Designing an antibody Fv against a fungal EXPN protein

The target is a non-catalytic module family EXPN protein from Agaricomycetes: MRLLVQLFALATLFTMTAAQNHTGTLFTFDPGLGACGFTNTSDQSVASVSQTFFSAFPGATENPNDNPICTHTLTITFHNTSVTAQIVDVCPGCPDFNVGLSPSAFTKFAPISQGIVNNVTWVVN

The starting Fv is: VH: QVQLVQSGAEVKKPGESVKVSCKASGYGFLISFLHWVRQAPGQGLEWMGWIFPASGETQYNEKFKGRVTITADKSTSTAYMELSSLRSEDTAVYYCARFKYRGAYWGQGTTVTVSS VL: DIQMTQSPSSLSASVGDRVTITCKASQNIYSWLAWYQQKPGKAPKLLISSATTLQSGVPSRFSGSGSGTDFTLTISSLQPEDFATYFCQQLDSLPFTFGQGTKVEIK

Predicted starting complex, target first:
Amino acid sequence: MRLLVQLFALATLFTMTAAQNHTGTLFTFDPGLGACGFTNTSDQSVASVSQTFFSAFPGATENPNDNPICTHTLTITFHNTSVTAQIVDVCPGCPDFNVGLSPSAFTKFAPISQGIVNNVTWVVN
Amino acid sequence: QVQLVQSGAEVKKPGESVKVSCKASGYGFLISFLHWVRQAPGQGLEWMGWIFPASGETQYNEKFKGRVTITADKSTSTAYMELSSLRSEDTAVYYCARFKYRGAYWGQGTTVTVSS
Amino acid sequence: DIQMTQSPSSLSASVGDRVTITCKASQNIYSWLAWYQQKPGKAPKLLISSATTLQSGVPSRFSGSGSGTDFTLTISSLQPEDFATYFCQQLDSLPFTFGQGTKVEIK
């Protein structure tokens, strides 16, 4: 019984490493001093997420600077293009699975004047 | 320096519409959400909705859905809020605002008076 | 919608007094709360973001505390320029909602 529990726990640990895909609208945003406590610029590959997603991230604390999500990147895929960016900020009032990219990262998908890309797929790494 | 400069005061009759403008400068207007909030005399603040100017996407407080329309003119960096079918209880100061995680910037406010 | 209940609705205090204003959310809003000061005829001025973060240029006598549903704005030593209405805003979810305000009058 104890040996079976240990084997089950190890198998569960391996299956829990699978990433969860999300679907939402990609917005471009103007970086600066963000929720993670870093100051970022438009030429850095950085991302923002909704406040709901940020606050619900496993291990989230009362201090946004200490949220474990701040040590993660995310990858956004649309058609055959993927971009990876460091999570640094939140988007107040955004729908749960909307995701933001700095201008330099966003332009891999669309011109700044377009401002959004609907139905992107993304995952936290 | 971020600035949000709004149009002047308006006096309206019930059933009319009002359109308030908000000219933005000092930040990336196209890529920042712009919000509208109102404050009736002696009352609290009430969020009306937002626009993302680059795309024209909007979200509205359900209380005002059907009567409020928020738009943006990309070439002039100006947002507009139009409220239709005005009632006396729509008498308020209307603000445009930019809410960031570590900042909030407000226009000077536009007084709209609805009187029969 | 998240209801923000603020207390007291008004208070009178002397210069140098410690002032405490509370704000209670109808559900967990984590730390997504802002405090504003508003003087007559003026737009709101942000004092505190994310429940505790003092904004640049705001005097250190202002502080914010709390998380979850219960939040407090404190003015450690009231000054004449602090007479105003103060209110909280939740930014956890749409629609954004505000407390009804606390009017601070100086004796």
């Amino acid at each position: 019984m104890r040996l079976l529990v240990q084997l089950f726990a190890l198998a569960t640990l391996f299956t829990m490493t699978a990433a969860q895909n999300h679907t939402g609208t990609l917005f471009t945003f103007d970086p600066g001093l963000g929720a993670c406590g870093f100051t970022n610029t438009s030429d850095q590959s950085v991302a923002s997420v909704s406040q709901t997603f940020f606050s619900a991230f496993p291990g989230a604390t009362e201090n946004p600077n200490d949220n474990p999500i701040c040590t993660h990147t995310l990858t956004i895929t649309f058609h055959n293009t993927s971009v990876t960016a460091q999570i640094v900020d939140v988007c107040p009032g955004c729908p749960d699975f909307n995701v933001g990219l700095s201008p330099s990262a966003f332009t891999k998908f669309a011109p700044i004047s377009q401002g959004i890309v609907n139905n992107v797929t993304w995952v936290v790494n | 320096q971020v600035q949000l400069v709004q149009s002047g005061a308006e006096v309206k009759k019930p059933g009319e519409s009002v359109k308030v403008s908000c000219k933005a400068s000092g930040y990336g207007f196209l890529i920042s959400f712009l919000h509208w909030v109102r404050q009736a005399p002696g009352q609290g603040l009430e969020w009306m909705g937002w626009i993302f100017p680059a795309s024209g996407e909007t979200q509205y407080n359900e209380k005002f859905k059907g009567r409020v329309t928020i738009t943006a003119d990309k070439s002039t960096s100006t947002a507009y809020m139009e409220l239709s079918s005005l009632r006396s209880e729509d008498t308020a100061v209307y603000y445009c605002a930019r809410f960031k995680y570590r900042g909030a910037y407000w226009g000077q406010g536009t007084t709209v008076t609805v009187s029969s | 919608d998240i209801q923000m209940t603020q207390s007291p609705s008004s208070l009178s205090a002397s210069v140098g007094d410690r002032v405490t204003i509370t704000c209670k959310a109808s559900q967990n809003i984590y730390s997504w709360l802002a405090w504003y000061q508003q003087k007559p005829g003026k737009a709101p001025k942000l004092l505190i973001s994310s429940a505790t973060t003092l904004q640049s240029g705001v005097p250190s006598r202002f502080s914010g505390s709390g998380s979850g549903t219960d939040f407090t704005l404190t003015i450690s030593s009231l000054q004449p320029e602090d007479f105003a209405t103060y209110f909280c805003q939740q930014l956890d979810s749409l629609p954004f909602t505000f407390g009804q305000g606390t009017k601070v009058e100086i004796k």

All structures and binding outcomes here are computed, and none has been measured. Binder residues are marked VH or VL and numbered sequentially along each chain; unmarked residues belong to the target.

The site consists largely of loops. VH CDR-H1 and CDR-H2 cover Phe27 to Asp30, Gly115 and Ile116, while CDR-H3 reaches Leu33 to Ala35, Pro64, Asn65 and Val90. VL meets the helix bearing Gln51 and Ser55, and the loop at Pro92 and Gly93. Each candidate is made from, and compared with, the baseline, the best design so far.

VL Tyr30, in CDR-L1, rests against Ser55. What does VL Tyr30Arg do?

Prediction: The rank is essentially unchanged, and the baseline stays. Arginine keeps the packing and hydrogen-bonds to the Ser55 backbone, while VH Phe33 loses contact with Phe27. A long polar side chain appears able to stand in for the ring.

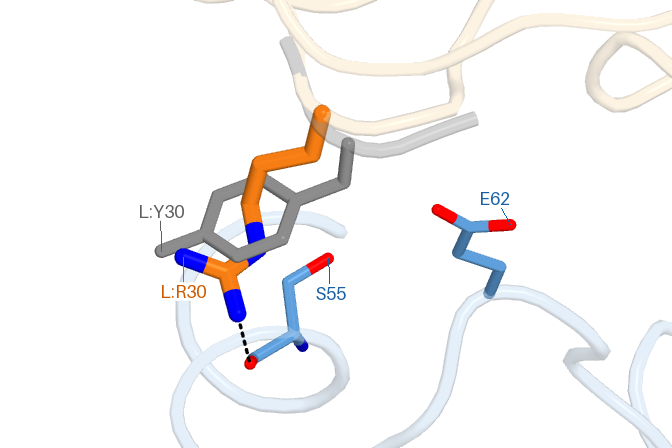
VL Tyr30Arg beside Ser55 and Glu62, with the old side chain gray, the new one orange and the target blue. These views use one predicted model apiece and draw its polar contacts as dashes; the text goes by what most predictions agree on, which may be fewer bonds.

VL Tyr30 contacts Ser55, and VL Phe96, in CDR-L3, lies against Pro92 and Gly93. How does VL Tyr30Val/Phe96Leu fare?

Prediction: It ranks far lower and is dropped. The model finds no reliable binding arrangement. Both aromatic rings give way to smaller side chains, probably sacrificing packing, but neither mutation can be blamed individually.

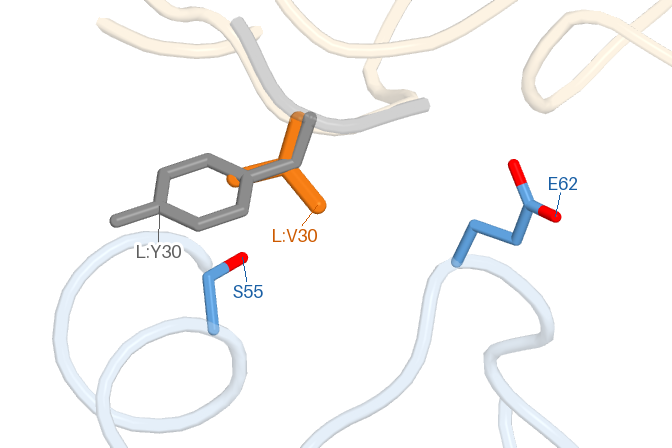
VL Tyr30Val near Ser55 and Glu62.

VH Arg98, in CDR-H3, only grazes Asp30, and VL Tyr30 leans on Ser55. What follows from VH Arg98Leu/VL Tyr30Phe?

Prediction: The pair is predicted to weaken binding and is discarded. Phenylalanine still meets Ser55, but leucine has no stable target contact. The cost could come from removing a positive charge near Asp30, losing the tyrosine hydroxyl, or both.

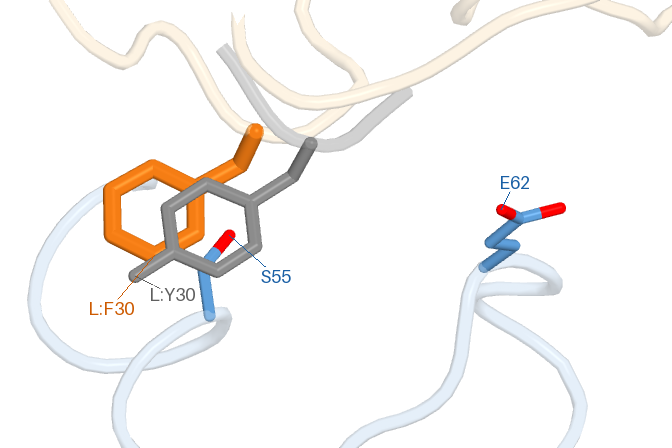
VL Tyr30Phe near Ser55 and Glu62.

VL Phe96 covers Pro92 and Gly93. What is the effect of VL Phe96Gln alone?

Prediction: This candidate ranks far worse, with no dependable docked structure, and is rejected. Proline and glycine offer a surface that suits a flat aromatic ring, which a flexible polar amide probably cannot replace.

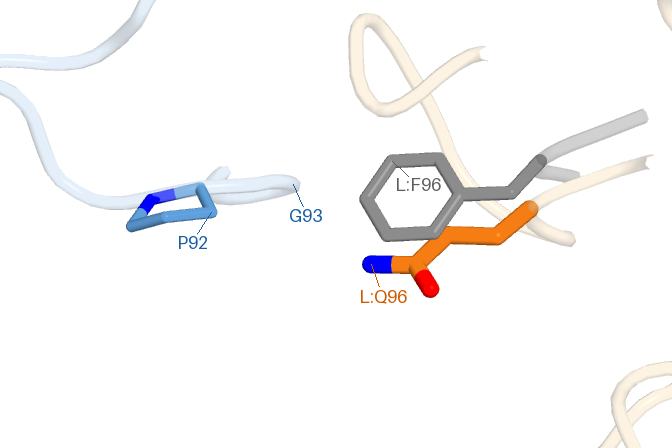
VL Phe96Gln by Pro92 and Gly93.

VH Lys100, in CDR-H3, has only a faint contact with Asp30. Where does VH Lys100Tyr rank?

Prediction: It comes out about level, so the baseline stands. Tyrosine merely brushes Pro92, and VH Phe33 loses Cys91. One marginal contact seems to have been traded for another.

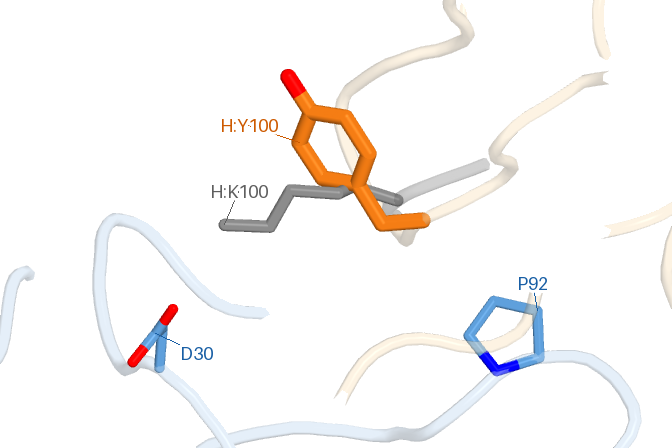
VH Lys100Tyr with Asp30 and Pro92.

VH Arg102, also in CDR-H3, lies on Leu33 and hydrogen-bonds to Asn65. What happens with VH Arg102Tyr?

Prediction: The Fv is predicted to bind more tightly and becomes the baseline. Tyrosine preserves both interactions and adds packing on Gly34. Its ring likely fits this nonpolar stretch better while still offering a polar tip.

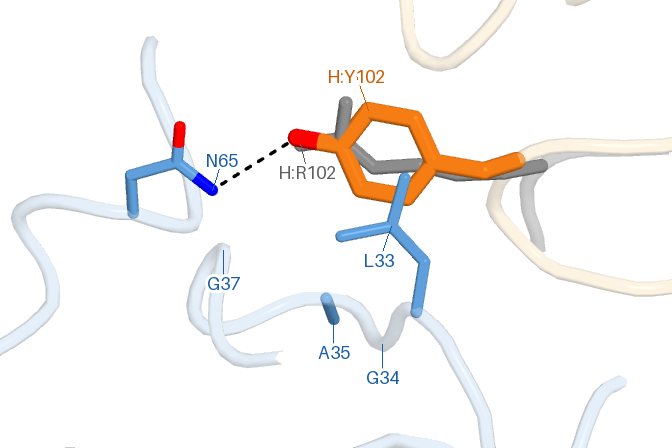
VH Arg102Tyr with Leu33, Gly34, Ala35 and Asn65.

VL Trp32, in CDR-L1, contacts Gln51, Phe54, Pro64 and Val90 and hydrogen-bonds to Ser55. How does VL Trp32Leu compare?

Prediction: It ranks higher and is carried forward. Leucine retains only Gln51, and the surroundings shift. VH Tyr102 gains Ala35, VL Tyr30 gains Gln51 and VL Leu91 gains Pro92. Meanwhile VH Phe33 loses Cys94, VH Tyr101 loses Gly34, and the VL Leu91 backbone no longer bonds to Gln51. The contacts alone do not explain the gain, though less bulk may let the loops settle better.

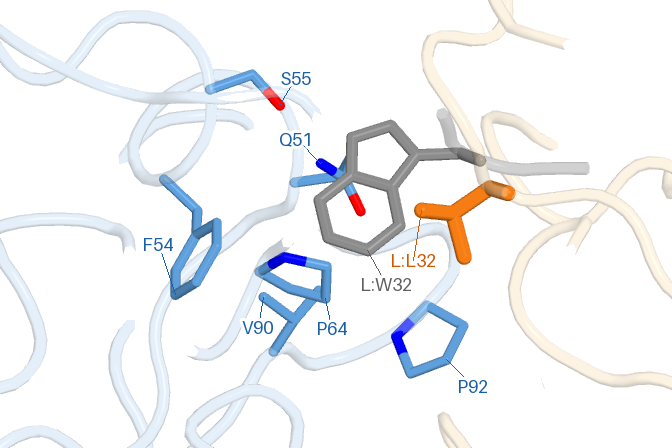
VL Trp32Leu among Gln51, Phe54, Ser55, Pro64 and Val90.

VH Ala54, in CDR-H2, skims Ile112 to Gly115. VH Tyr102 covers Leu33 to Ala35, hydrogen-bonding to Asn65 and the Ala35 backbone. What comes of VH Ala54His/Tyr102Leu?

Prediction: Predicted affinity is much lower, and the pair is set aside. The complex cannot be modelled with confidence. Leucine cannot make the tyrosine's side-chain hydrogen bonds, and histidine may crowd its neighbours; either could be responsible.

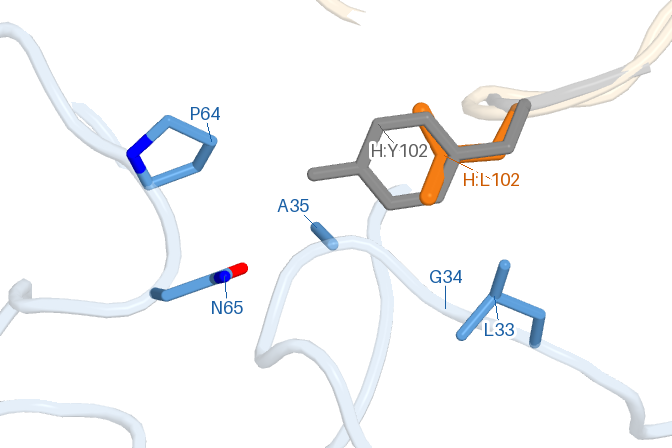
VH Tyr102Leu beside Leu33, Gly34, Ala35 and Asn65.

VH Tyr101, in CDR-H3, spans Ala35, Pro64 and Val90. What does VH Tyr101Leu change?

Prediction: The candidate ranks worse and is not kept. Leucine reaches only Ala35. Framework residue VL Ser67 gains contact with Glu62, but VL Leu91 loses a backbone hydrogen bond with Gly93. Bridging this hydrophobic patch seems to need the longer aromatic side chain.

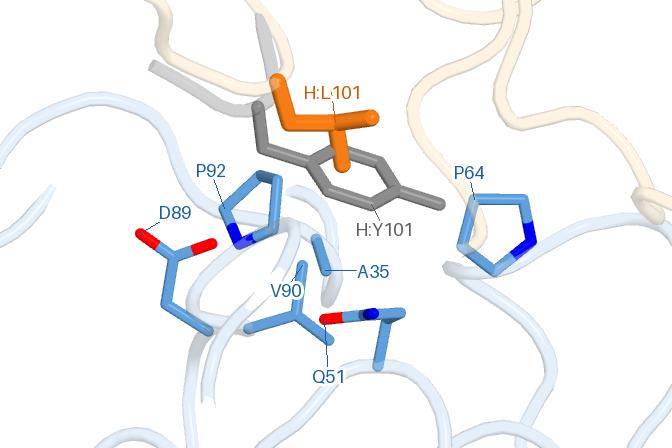
VH Tyr101Leu with Ala35, Pro64 and Val90.

VH Glu57, in CDR-H2, lightly touches Ile116, as VL Asp92, in CDR-L3, does Gln51 and Gly93. How does VH Glu57Trp/VL Asp92Gly perform?

Prediction: It is predicted to bind more weakly, leaving the baseline in place. Tryptophan finds no lasting partner, glycine only skims Gly93, and the backbone bond between VL Leu91 and Gly93 disappears. Glycine may loosen CDR-L3, although its effect is not separated from the tryptophan's.

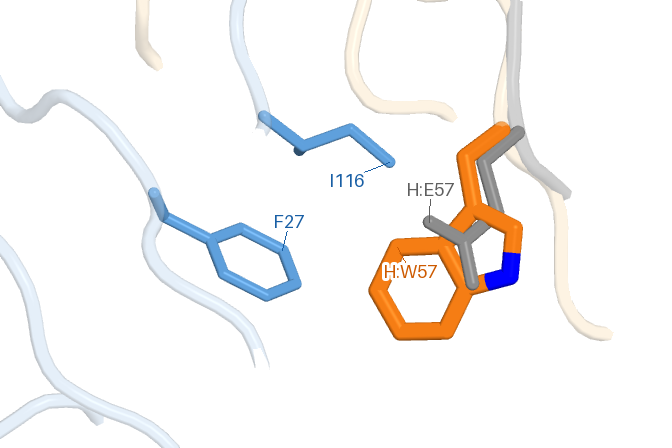
VH Glu57Trp near Phe27 and Ile116.

In CDR-L3, VL Ser93 just reaches Gly93, while VL Phe96 sits on Pro92 and Gly93. What is expected of VL Ser93Gly/Phe96Val?

Prediction: It ranks far lower and goes no further. Neither new residue holds a target contact; VL Tyr30 also loses Gln51, and VL Leu91 loses Pro92. Glycine may contribute, but the result fits the steep drop in every candidate lacking VL Phe96.

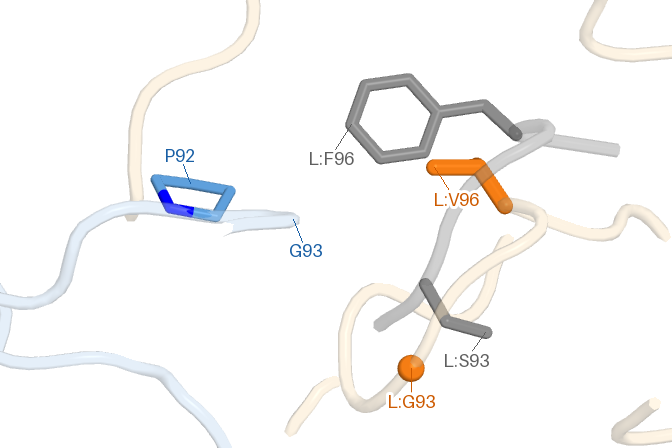
VL Ser93Gly/Phe96Val by Pro92 and Gly93.

VH Tyr27, in CDR-H1, makes a glancing contact with Asp30. What about VH Tyr27Phe?

Prediction: The rank hardly moves, and tyrosine is retained. Phenylalanine makes the same slight contact, suggesting that the hydroxyl adds little at this edge.

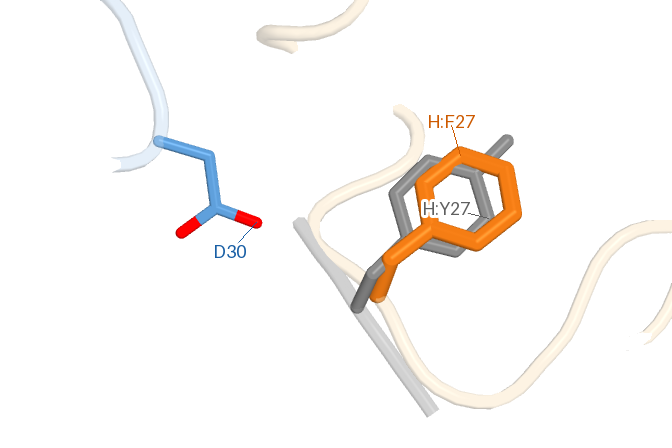
VH Tyr27Phe near Asp30.

VH Lys100 now hydrogen-bonds to the Asp30 backbone, and VL Asp92 grazes Gln51 and Gly93. What results from VH Lys100Arg/VL Asp92Leu?

Prediction: The pair is predicted to strengthen binding greatly and becomes the baseline. Arginine keeps the backbone bond, and leucine packs against Gln51. The guanidinium may hold the backbone more favorably, and leucine may spare the cost of partly burying a charge. The credit cannot be divided between them.

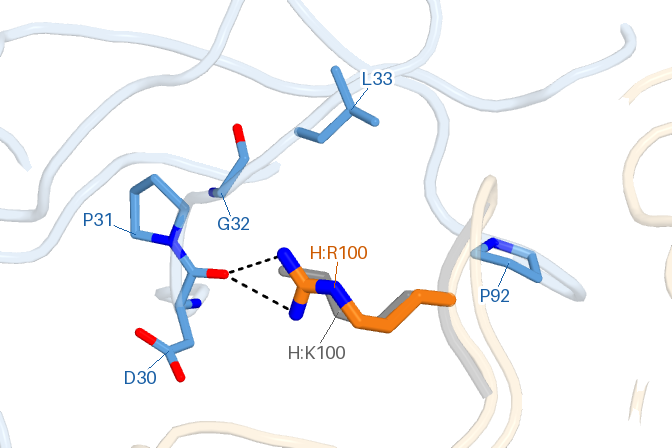
VH Lys100Arg beside Asp30 to Leu33 and Pro92.

VH Phe52, in CDR-H2, lies across Phe27, Thr28, Gly115 and Ile116. How does VH Phe52Asn rank?

Prediction: Predicted affinity is about the same, and the baseline is unchanged. Asparagine only brushes Gly115 and Ile116, but VH Ile31 gains a backbone hydrogen bond with Asp30, and VH Ser55 meets Gly115. These may offset the lost ring.

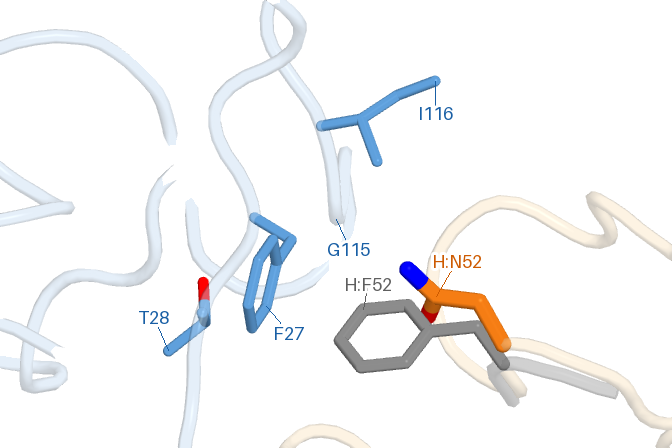
VH Phe52Asn with Phe27, Thr28, Gly115 and Ile116.

VH Phe52 covers that same patch, and VH Glu57 skims Phe27 and Ile116. What does VH Phe52Lys/Glu57Ile bring?

Prediction: It ranks level with the baseline and is not adopted. Lysine hydrogen-bonds to the Thr28 side chain and backbone, and isoleucine rests on Ile116. VH Ile31 gains Ile112 and a backbone bond to Thr28 but loses Phe29. VH Ser55 leaves Ile116, and framework VH Lys74 loses its bond to the Ser113 backbone. Gains and losses apparently cancel.

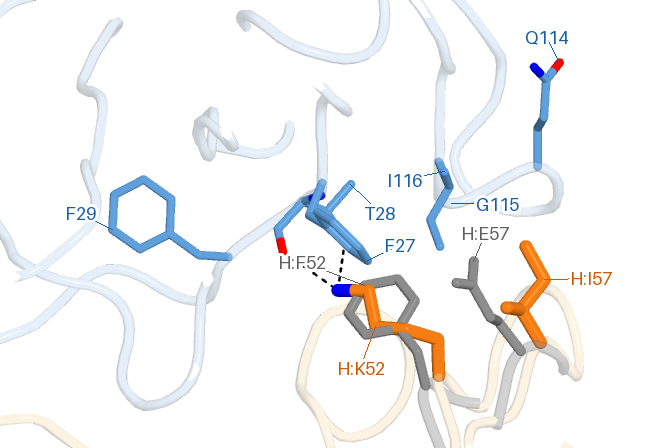
VH Phe52Lys/Glu57Ile near Phe27, Thr28 and Ile116.

VH Arg100 donates a hydrogen bond to the Asp30 backbone. What is the outcome of VH Arg100Tyr?

Prediction: It ranks lower, so arginine stays. Tyrosine only grazes Pro92, a salt bridge from VH Arg98 to Asp30 is lost, VH Phe52 leaves Phe27, and VL Tyr30 leaves Thr52. Tyrosine made little difference when it replaced lysine, probably because that earlier design had less hold on Asp30 to lose.

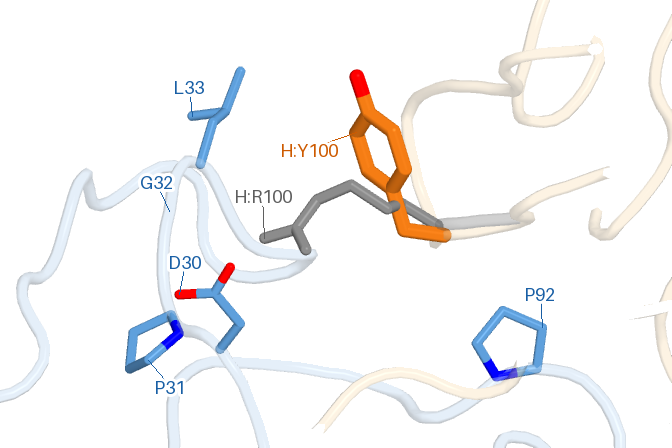
VH Arg100Tyr beside Asp30 to Leu33 and Pro92.

VH Ile31, in CDR-H1, contacts Thr28, Phe29, Asp30 and Pro103, and VH Arg100 bonds to the Asp30 backbone. How does VH Ile31Lys/Arg100Gln fare?

Prediction: Predicted affinity is far lower, and the candidate is rejected. Lysine keeps the packing and adds a salt bridge and backbone bond with Asp30. Glutamine only brushes Asp30 and Pro92, and VH Phe52 loses Phe27. Losing arginine's bond is a plausible cause, but partly burying lysine could also be costly.

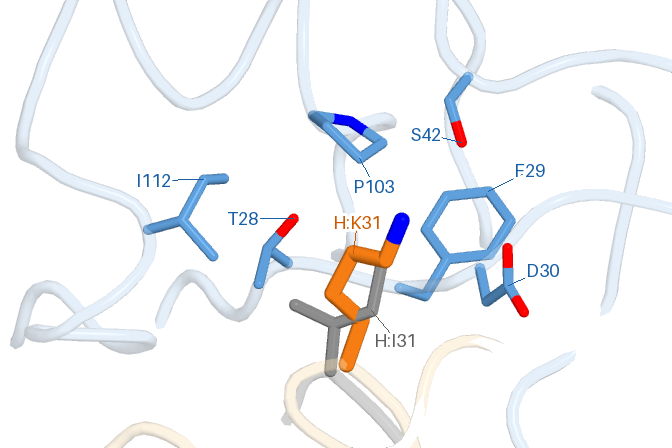
VH Ile31Lys with Thr28, Phe29, Asp30 and Pro103.

The best design overall carries VH Lys100Arg/Arg102Tyr and VL Trp32Leu/Asp92Leu. It ranks far better than the start, and its interface is modelled with confidence. Its sequence is: VH: QVQLVQSGAEVKKPGESVKVSCKASGYGFLISFLHWVRQAPGQGLEWMGWIFPASGETQYNEKFKGRVTITADKSTSTAYMELSSLRSEDTAVYYCARFRYYGAYWGQGTTVTVSS VL: DIQMTQSPSSLSASVGDRVTITCKASQNIYSLLAWYQQKPGKAPKLLISSATTLQSGVPSRFSGSGSGTDFTLTISSLQPEDFATYFCQQLLSLPFTFGQGTKVEIK

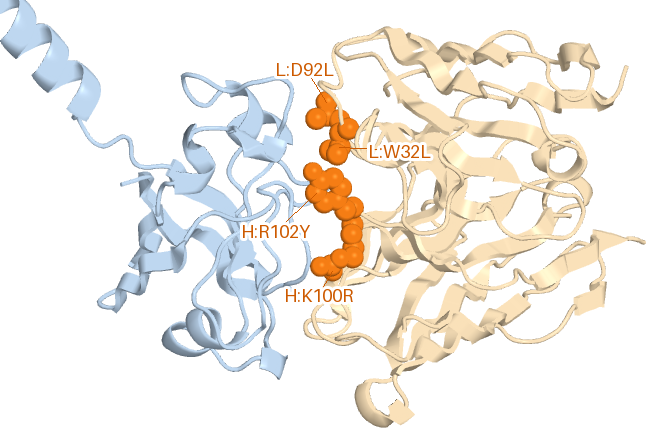
The whole final complex, with the target pale blue, the binder pale orange and side chains that differ from the start as orange spheres.

For this target, the predictions favor aromatic rings on the nonpolar loops: VL Phe96 on Pro92 and Gly93, VH Tyr101 across Ala35, Pro64 and Val90, and VH Tyr102 along Leu33 to Ala35. Around Asp30 they favor arginines, with VH Arg98 at its side chain and VH Arg100 at its backbone, beside the hydrophobic VH Ile31. Against Gln51 they favor leucine at VL 32 and VL 92, although the latter is tested only together with VH Arg100.

There is more freedom at VH 52, which tolerates polar residues, at VH 27, which accepts phenylalanine, and at VL 30, which accepts arginine. The predictions argue against replacing the VL Phe96 or VH Tyr101 rings, giving up VH Arg100, or keeping a bulky tryptophan at VL 32. Glycine in CDR-L3 also deserves caution, though it appears only in paired mutations.